# Fitting a minibinder to a LysR substrate-binding domain

A cysteine, the only one in the binding site, lies on a strand among largely nonpolar neighbours in this target, a LysR substrate-binding domain-containing protein from Pseudomonas. The 70-residue binder meets it with a helix and a three-stranded sheet. Every structure and outcome here is computed, with no assay behind it.

Target sequence: MRTSPARNGTHLESSCNGPLEALALQESDVAVRIRRPTEAAVVTRHVGDLRIGLYATPELLLRHGVPNTHADLARYPLIGPDRNLAEVMFLEQNGFVCVPERMALRTDDHLAQFAALRAGVGVGVCAEQLARRHGLVRVLPQAVAFSVDVWVAMHGDLRRVRRIGLVFEALGAALSAFLAAPRVN

Starting binder: MFLGRFIANYIAYFMGLELDVDDDSDDYDDDDDDYDFFRFTFKLPDGTKYRIWAYIKDDDLFIYVEKLKK

Backbone model:
Amino acid sequence: MRTSPARNGTHLESSCNGPLEALALQESDVAVRIRRPTEAAVVTRHVGDLRIGLYATPELLLRHGVPNTHADLARYPLIGPDRNLAEVMFLEQNGFVCVPERMALRTDDHLAQFAALRAGVGVGVCAEQLARRHGLVRVLPQAVAFSVDVWVAMHGDLRRVRRIGLVFEALGAALSAFLAAPRVN
Amino acid sequence: MFLGRFIANYIAYFMGLELDVDDDSDDYDDDDDDYDFFRFTFKLPDGTKYRIWAYIKDDDLFIYVEKLKK
């Protein structure tokens, strides 16, 4: 519990002195979430949405052609989840069927999926905002086409802690600029 | 659910790519298999720097802010 004595009321500051202590106590100064926090004492800011789709490198597409239908993916190496059944089902419901025989890489590590995608290992899921920065090309724009709202939140008592309030505002502005990137396709 | 973790990882990647001003730090994510967290130095518009520790738990990205010299 974060507390500091004050003459006229309660002044709260973060009591965590390092990342290991914060993890052990599950405390944080700021949170980034995909659901709007509903707690009454939380200051929140909607920073935009992360736009998800299927992508590949230009080099992969030069080698295999550009797919025009979902069925064309049978001719492509694929990147996707390994054992996360919720992810597999979600992707299948959104038009990306993760057939094990065609998976060039299976991993539940999303950053490993992203690294493999950037390396041209196969067709895979990515955020438009990151795909654009890495020269990736959107494929089958009707497959895996959804947005996820992003929120930044902090406990209201922490906004008076200068370093936390400043980071909250600056992080919110930076994330807003990142998420506002123009649509690709 | 997986969607929160998926998004949290992408946001953490962006923070490391775009917001970290000191790429020379030893990243605990590379060397510590017991904890999934990210460390970077975040520079504010006024030049003040803060060390940021971020970790993913329960599909959210949690951030702890330390103070660094500017």
């Amino acid at each position: 519990m974060r507390t500091s004595p004050a003459r006229n009321g309660t002044h709260l500051e973060s009591s965590c002195n390092g990342p290991l202590e914060a993890l052990a106590l599950q405390e944080s100064d700021v949170a980034v979430r995909i659901r709007r926090p509903t707690e009454a004492a939380v200051v929140t800011r909607h920073v935009g949405d992360l736009r998800i789709g299927l992508y590949a490198t230009p080099e992969l597409l030069l080698r295999h052609g550009v797919p025009n239908t979902h069925a064309d993916l049978a001719r492509y190496p694929l990147i996707g989840p390994d054992r996360n059944l919720a992810e597999v089902m979600f992707l299948e419901q959104n038009g990306f069927v993760c057939v094990p025989e065609r998976m060039a890489l299976r991993t539940d590590d999303h950053l490993a999926q992203f690294a493999a995608l950037r390396a041209g290992v196969g067709v895979g899921v990515c955020a438009e905002q990151l795909a654009r920065r890495h020269g990736l090309v959107r494929v089958l724009p009707q497959a895996v086409a959804f947005s996820v709202d992003v929120w930044v939140a902090m406990h209201g008592d922490l906004r008076r802690v200068r370093r936390i309030g400043l980071v909250f505002e600056a992080l919110g502005a930076a994330l807003s600029a990142f998420l506002a990137a123009p649509r690709v396709n | 659910m997986f969607l929160g973790r998926f998004i949290a990882n992408y946001i953490a990647y962006f923070m490391g790519l775009e917001l970290d001003v000191d790429d020379d730090s030893d990243d605990y994510d590379d060397d510590d298999d017991d904890y999934d967290f990210f460390r970077f130095t975040f520079k504010l518009p006024d030049g003040t720097k803060y060390r940021i520790w971020a970790y993913i738990k329960d599909d959210d990205l949690f951030i702890y802010v330390e103070k660094l010299k500017k």

Substitutions are always in the binder, and the residues they contact are the target's. Each variant is built on and compared with the reference, the best design so far.

## The sheet edge and its surroundings

What happens with Arg5 to Gln, Lys57 to Arg and Ile63 to Ala? Arg5 grazes target His110, Lys57 rests on Gln26, and Ile63 covers Val30 while pairing backbones with Asp29 and Val30. Predicted binding is weaker. Ala63 keeps the pairing but no longer covers Val30, a plausible cost, since the other new side chains keep the old contacts.

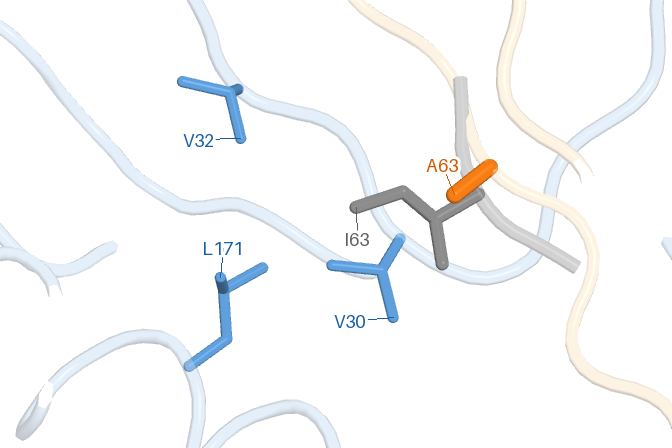
Ile63 to Ala near target Val30, Val32 and Leu171, with the old side chain gray, the new one orange and target residues blue. Each close-up shows one of several predicted models, with close polar atoms joined by dashes; the text counts only contacts that most of the models share.

How do Leu17 to Glu and Lys67 to Glu fare? Leu17 brushes target His134, and Lys67 lies against Arg163. The pair is predicted to boost binding and becomes the reference. Glu17 has no steady partner, while Glu67 forms a salt bridge with Arg163. Removing a like-charge pairing may help, though neither substitution is tested alone.

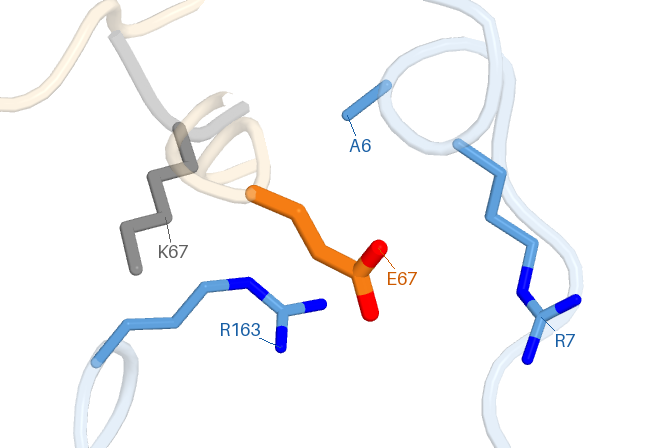
Lys67 to Glu beside target Ala6, Arg7 and Arg163.

## The nonpolar centre and adjoining strand

What follows from Phe14 to Ala and Leu44 to Met? Phe14 lies on target Leu175 and Phe178, and Leu44 on Leu166 and Ala170. Predicted binding is far weaker. The binder shifts, Ala14 keeps only Phe178 and Met44 only Leu166. A methyl group probably cannot fill the ring's space.

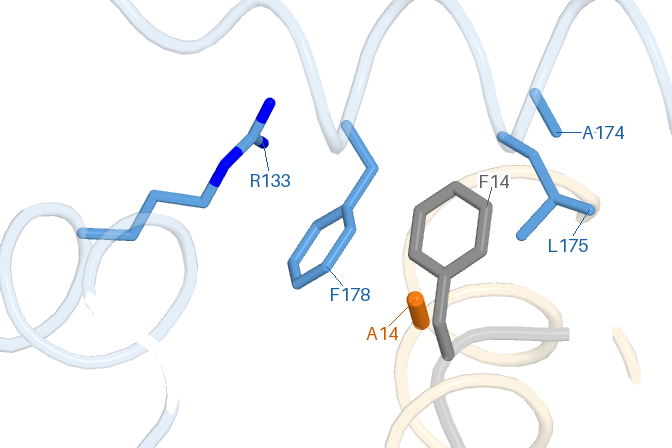
Phe14 to Ala with target Arg133, Ala174, Leu175 and Phe178.

What about Arg5 to Ile, Asp58 to Pro and Leu61 to Val? Arg5 skims target His110, Asp58 has no steady partner, and Leu61 meets Val32 through both backbone and side chain. These are expected to hurt greatly. In a different pose, Ile5 contacts His110, Leu111 and Phe114, Pro58 remains unpartnered, and Val61 keeps only the backbone bond. Isoleucine may favor a competing placement, or proline may distort the loop.

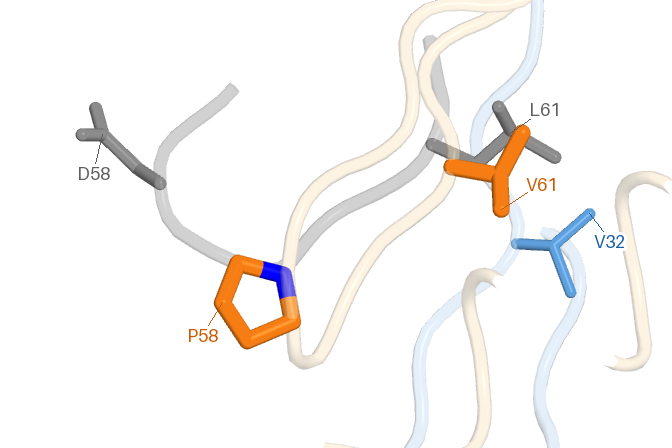
Leu61 to Val and Asp58 to Pro, with target Val32.

How does the binder respond to Phe6 to Val and Ile11 to Asn? Phe6 nestles among target Ile52, His110 and Val125, and Ile11 against Leu50 and Leu175. The pair is predicted to diminish binding sharply. The pose moves, Val6 contacts Leu130 instead, and Asn11 has no lasting contact. Lost bulk and added polarity both seem ill suited to this greasy surface.

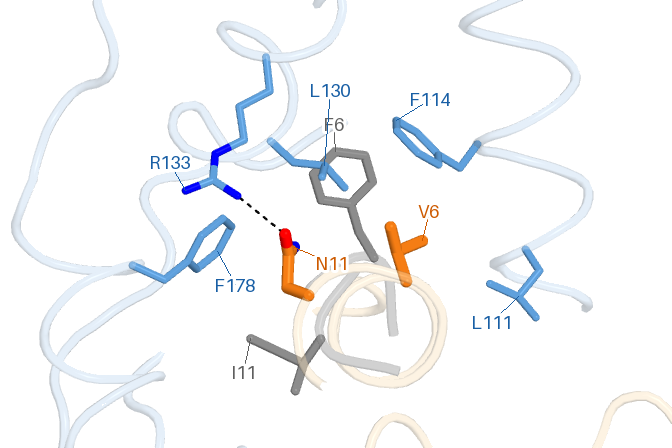
Phe6 to Val and Ile11 to Asn, with the old binder laid onto the new pose near target Leu111, Phe114, Leu130, Arg133 and Phe178.

What do Phe6 to Gln, Glu18 to Leu and Asp60 to Trp bring? Phe6 occupies the same pocket, while Glu18 and Asp60 form salt bridges with target Arg133 and Arg33. Predicted binding is much weaker. No reliable placement emerges, so new contacts cannot be read. Losing the ring or either acid could be responsible.

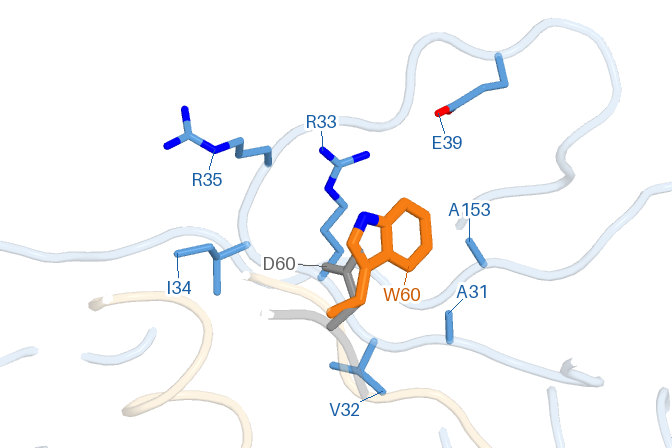
Asp60 to Trp near target Ala31, Val32, Arg33, Ile34 and Arg35.

And Met1 to Gln with Leu61 to Val? Met1 has no regular partner, and Leu61 sits on target Val32. Predicted binding is about unchanged. Gln1 stays free, Val61 retains only its backbone bond, and binder Glu67 loses its salt bridge. Valine's tolerance here points toward Ile5 or Pro58 in the earlier loss.

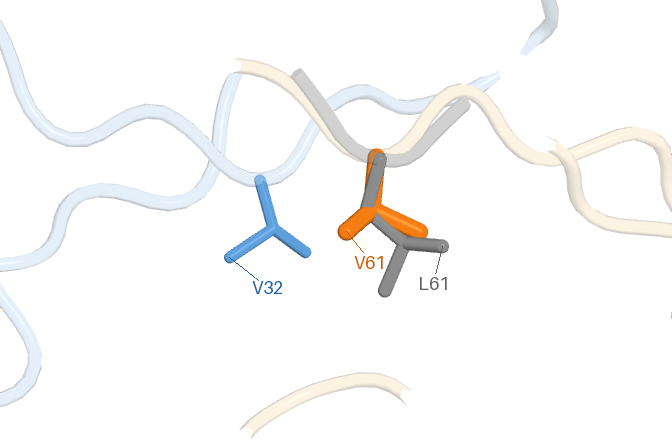
Leu61 to Val beside target Val32.

What comes of Ile7 to Trp, Phe42 to Trp and Leu44 to Met? Ile7 touches target Ile34, Leu50 and Val148; Phe42 covers Val167, Ala170 and Leu171; Leu44 meets Leu166 and Ala170. They are expected to make little difference. The binder shifts, putting Trp7 on Val32, Arg33 and Ile34, and Trp42 on Ala170, Leu171 and Ala174. Met44 keeps leucine's partners and adds Val167. The larger residues seem to trade contacts, and methionine's tolerance implicates Phe14 to Ala in the earlier drop.

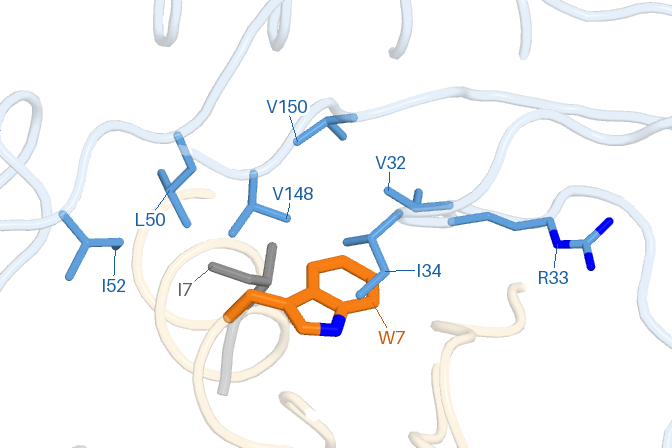
Ile7 to Trp among target Val32, Arg33, Ile34, Leu50 and Val148.

Where do Ile7 to Ala, Tyr10 to His and Phe62 to Tyr lead? Ile7 lies on target Ile34, Leu50 and Val148, Tyr10 on Cys126, Ala127 and Leu130, and Phe62 on Ser28 and Ala31. Predicted binding is stronger, and all three enter the reference. Ala7 keeps only Val148, and Tyr62 keeps its neighbours. His10 preserves the packing and hydrogen-bonds to the Ala127 backbone, while binder Phe6 now reaches Cys126. Smaller side chains may let the helix settle closer, though the credit cannot be divided.

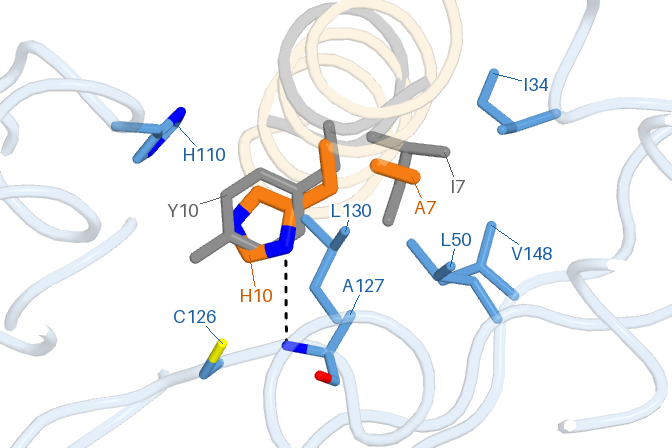
Tyr10 to His and Ile7 to Ala with target Ile34, Leu50, Cys126, Ala127, Leu130 and Val148.

## Along the helix and around the rim

What is the effect of Phe2 to Asp, Gly4 to Asp and Glu66 to Lys? Phe2 rests on target Glu87 and Phe90, Gly4 just reaches Ile34, and Glu66 grazes Arg163. The set is expected to hurt. Asp2 keeps Phe90, Asp4 meets Ile34 and forms a salt bridge with Arg35, and Lys66 loses contact. A positive charge near Arg163 may be unfavorable.

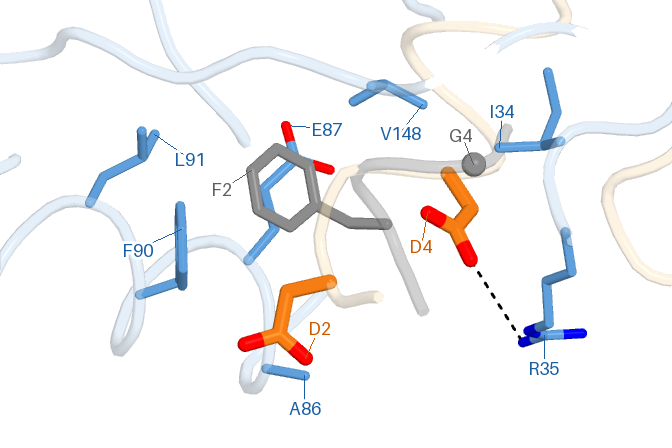
Phe2 to Asp and Gly4 to Asp near target Ile34, Arg35, Glu87 and Phe90.

What if Gly4 to Asp accompanies Asn9 to Ser? Gly4 skims target Ile34, and Asn9 contacts His110 and Leu111. Predicted binding holds level. Asp4 again meets Ile34 and Arg35, while Ser9 keeps only Leu111. An exposed salt bridge may be worth little, or the lost contact may offset it.

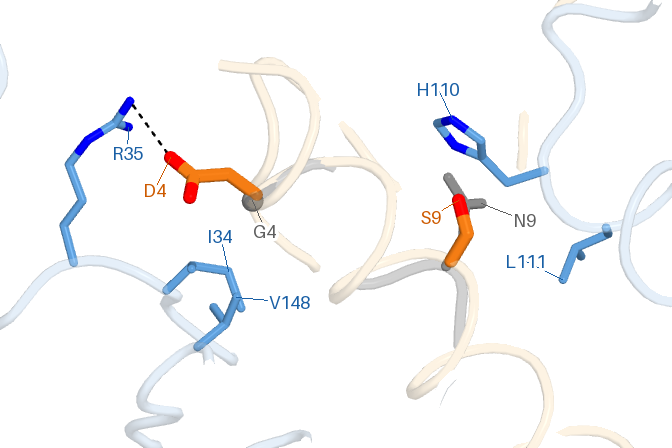
Asn9 to Ser and Gly4 to Asp with target Ile34, Arg35, His110 and Leu111.

How about Phe2 to Asp, Arg5 to Lys and Thr48 to Ser? Phe2 touches target Glu87 and Phe90, Arg5 leans on His110, and Thr48 has no steady partner. Little changes in predicted binding. Asp2 retains Phe90, Lys5 retains His110, and Ser48 stays free, suggesting that the ring at position 2 is dispensable.

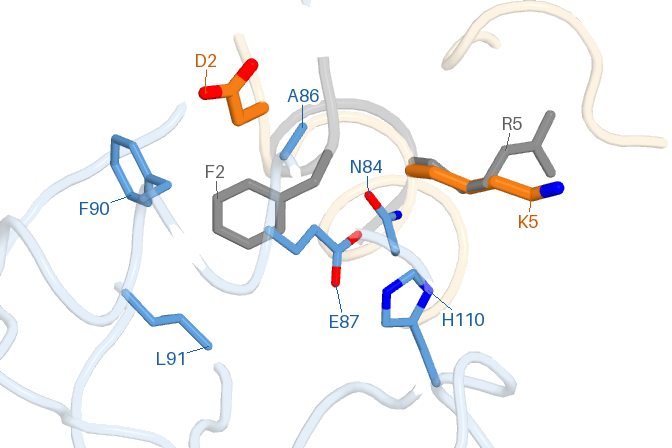
Phe2 to Asp and Arg5 to Lys near target Glu87, Phe90 and His110.

What results from Gly4 to Phe, His10 to Phe and Lys57 to Pro? Gly4 brushes target Ile34, His10 lies on Cys126, Ala127 and Leu130 with a hydrogen bond to the Ala127 backbone, and Lys57 meets Gln26. The set is predicted to diminish binding severely. The binder shifts: Phe4 contacts Glu87, Phe90 and Phe146, Phe10 moves to Leu50, and Pro57 loses contact. Phenylalanine cannot supply histidine's hydrogen bond, but bulk at 4 or proline in a strand could also be responsible.

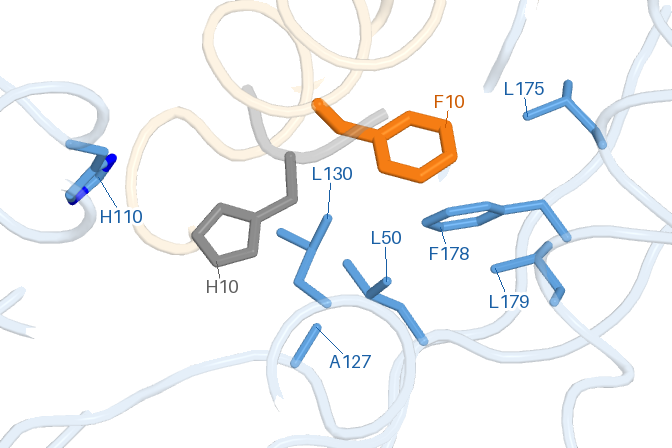
His10 to Phe near target Leu50, His110, Ala127 and Leu130.

What do Phe2 to Asp, Gly4 to Asp and Tyr64 to Arg do together? Phe2 lies on target Glu87 and Phe90, Gly4 grazes Ile34, and Tyr64 skims Pro19 and Asp29. Predicted binding stays much the same. In a shifted pose, Asp2 meets Ala86, Asp4 meets Ile34, and Arg64 lightly touches Glu27, Ser28 and Asp29. Both aspartates are tolerated here, making Lys66 the likelier cause of the earlier weakening.

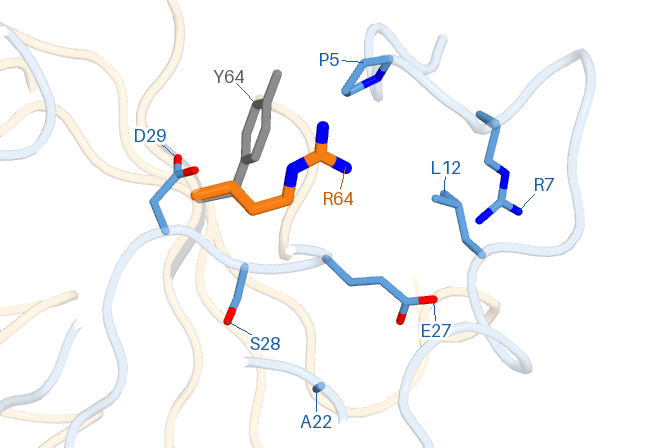
Tyr64 to Arg near target Glu27, Ser28 and Asp29.

How do Phe6 to Arg and Phe14 to Ser play out? Phe6 sits among target Ile52, His110, Val125 and Cys126, and Phe14 on Leu175 and Phe178. They are expected to hurt considerably. The pose shifts, and Ser14 keeps only Phe178. Arg6 loses Ile52 and Cys126 but forms a salt bridge with Glu87 and hydrogen bonds with Gln113 and the Val125 backbone. These polar gains apparently cannot replace the aromatic packing.

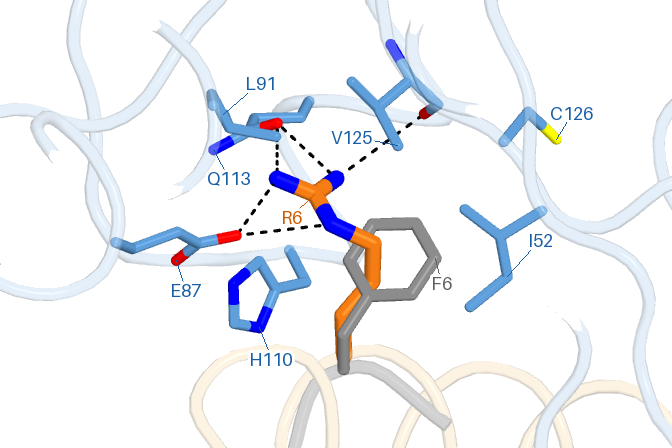
Phe6 to Arg among target Ile52, Glu87, His110, Gln113, Val125 and Cys126.

## The whole interface

The best design carries Ile7 to Ala, Tyr10 to His, Leu17 to Glu, Phe62 to Tyr and Lys67 to Glu. Its modelled interface is confident, and its predicted binding is far stronger than the starting binder's.

Final binder: MFLGRFAANHIAYFMGEELDVDDDSDDYDDDDDDYDFFRFTFKLPDGTKYRIWAYIKDDDLYIYVEELKK

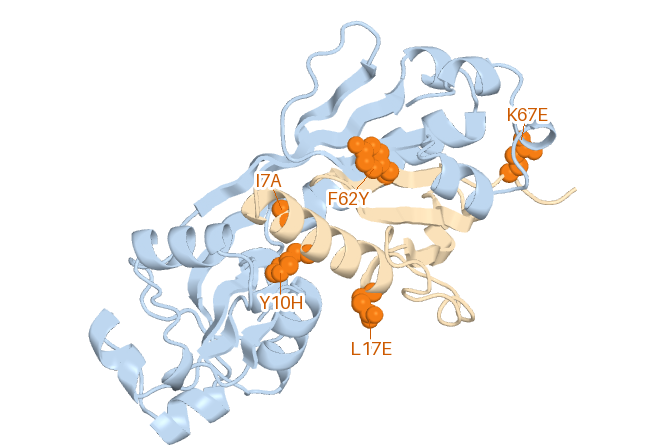
The final complex, with the target pale blue, the binder pale orange and side chains that differ from the start as orange spheres.

The predictions favor a helix with phenylalanine at 6, against target Ile52 and Val125, and at 14, against Leu175 and Phe178. Between them, they favor a nonpolar residue at 11 and histidine at 10, bonded to the target's Ala127 backbone. Binder positions 2, 7, 42 and 44 appear more flexible.

On the sheet, the favored design pairs backbones with target Asp29, Val30 and Val32, keeps isoleucine at 63, and offers nonpolar side chains to the helix around Val167. Its acids at 18, 60 and 67 face target Arg133, Arg33 and Arg163, although the last salt bridge is absent from the final model.

The predictions discourage small or polar replacements at 6, 11 and 14, lysine near target Arg163, and proline at 57 or 58, with the caution that each was tried only alongside other substitutions.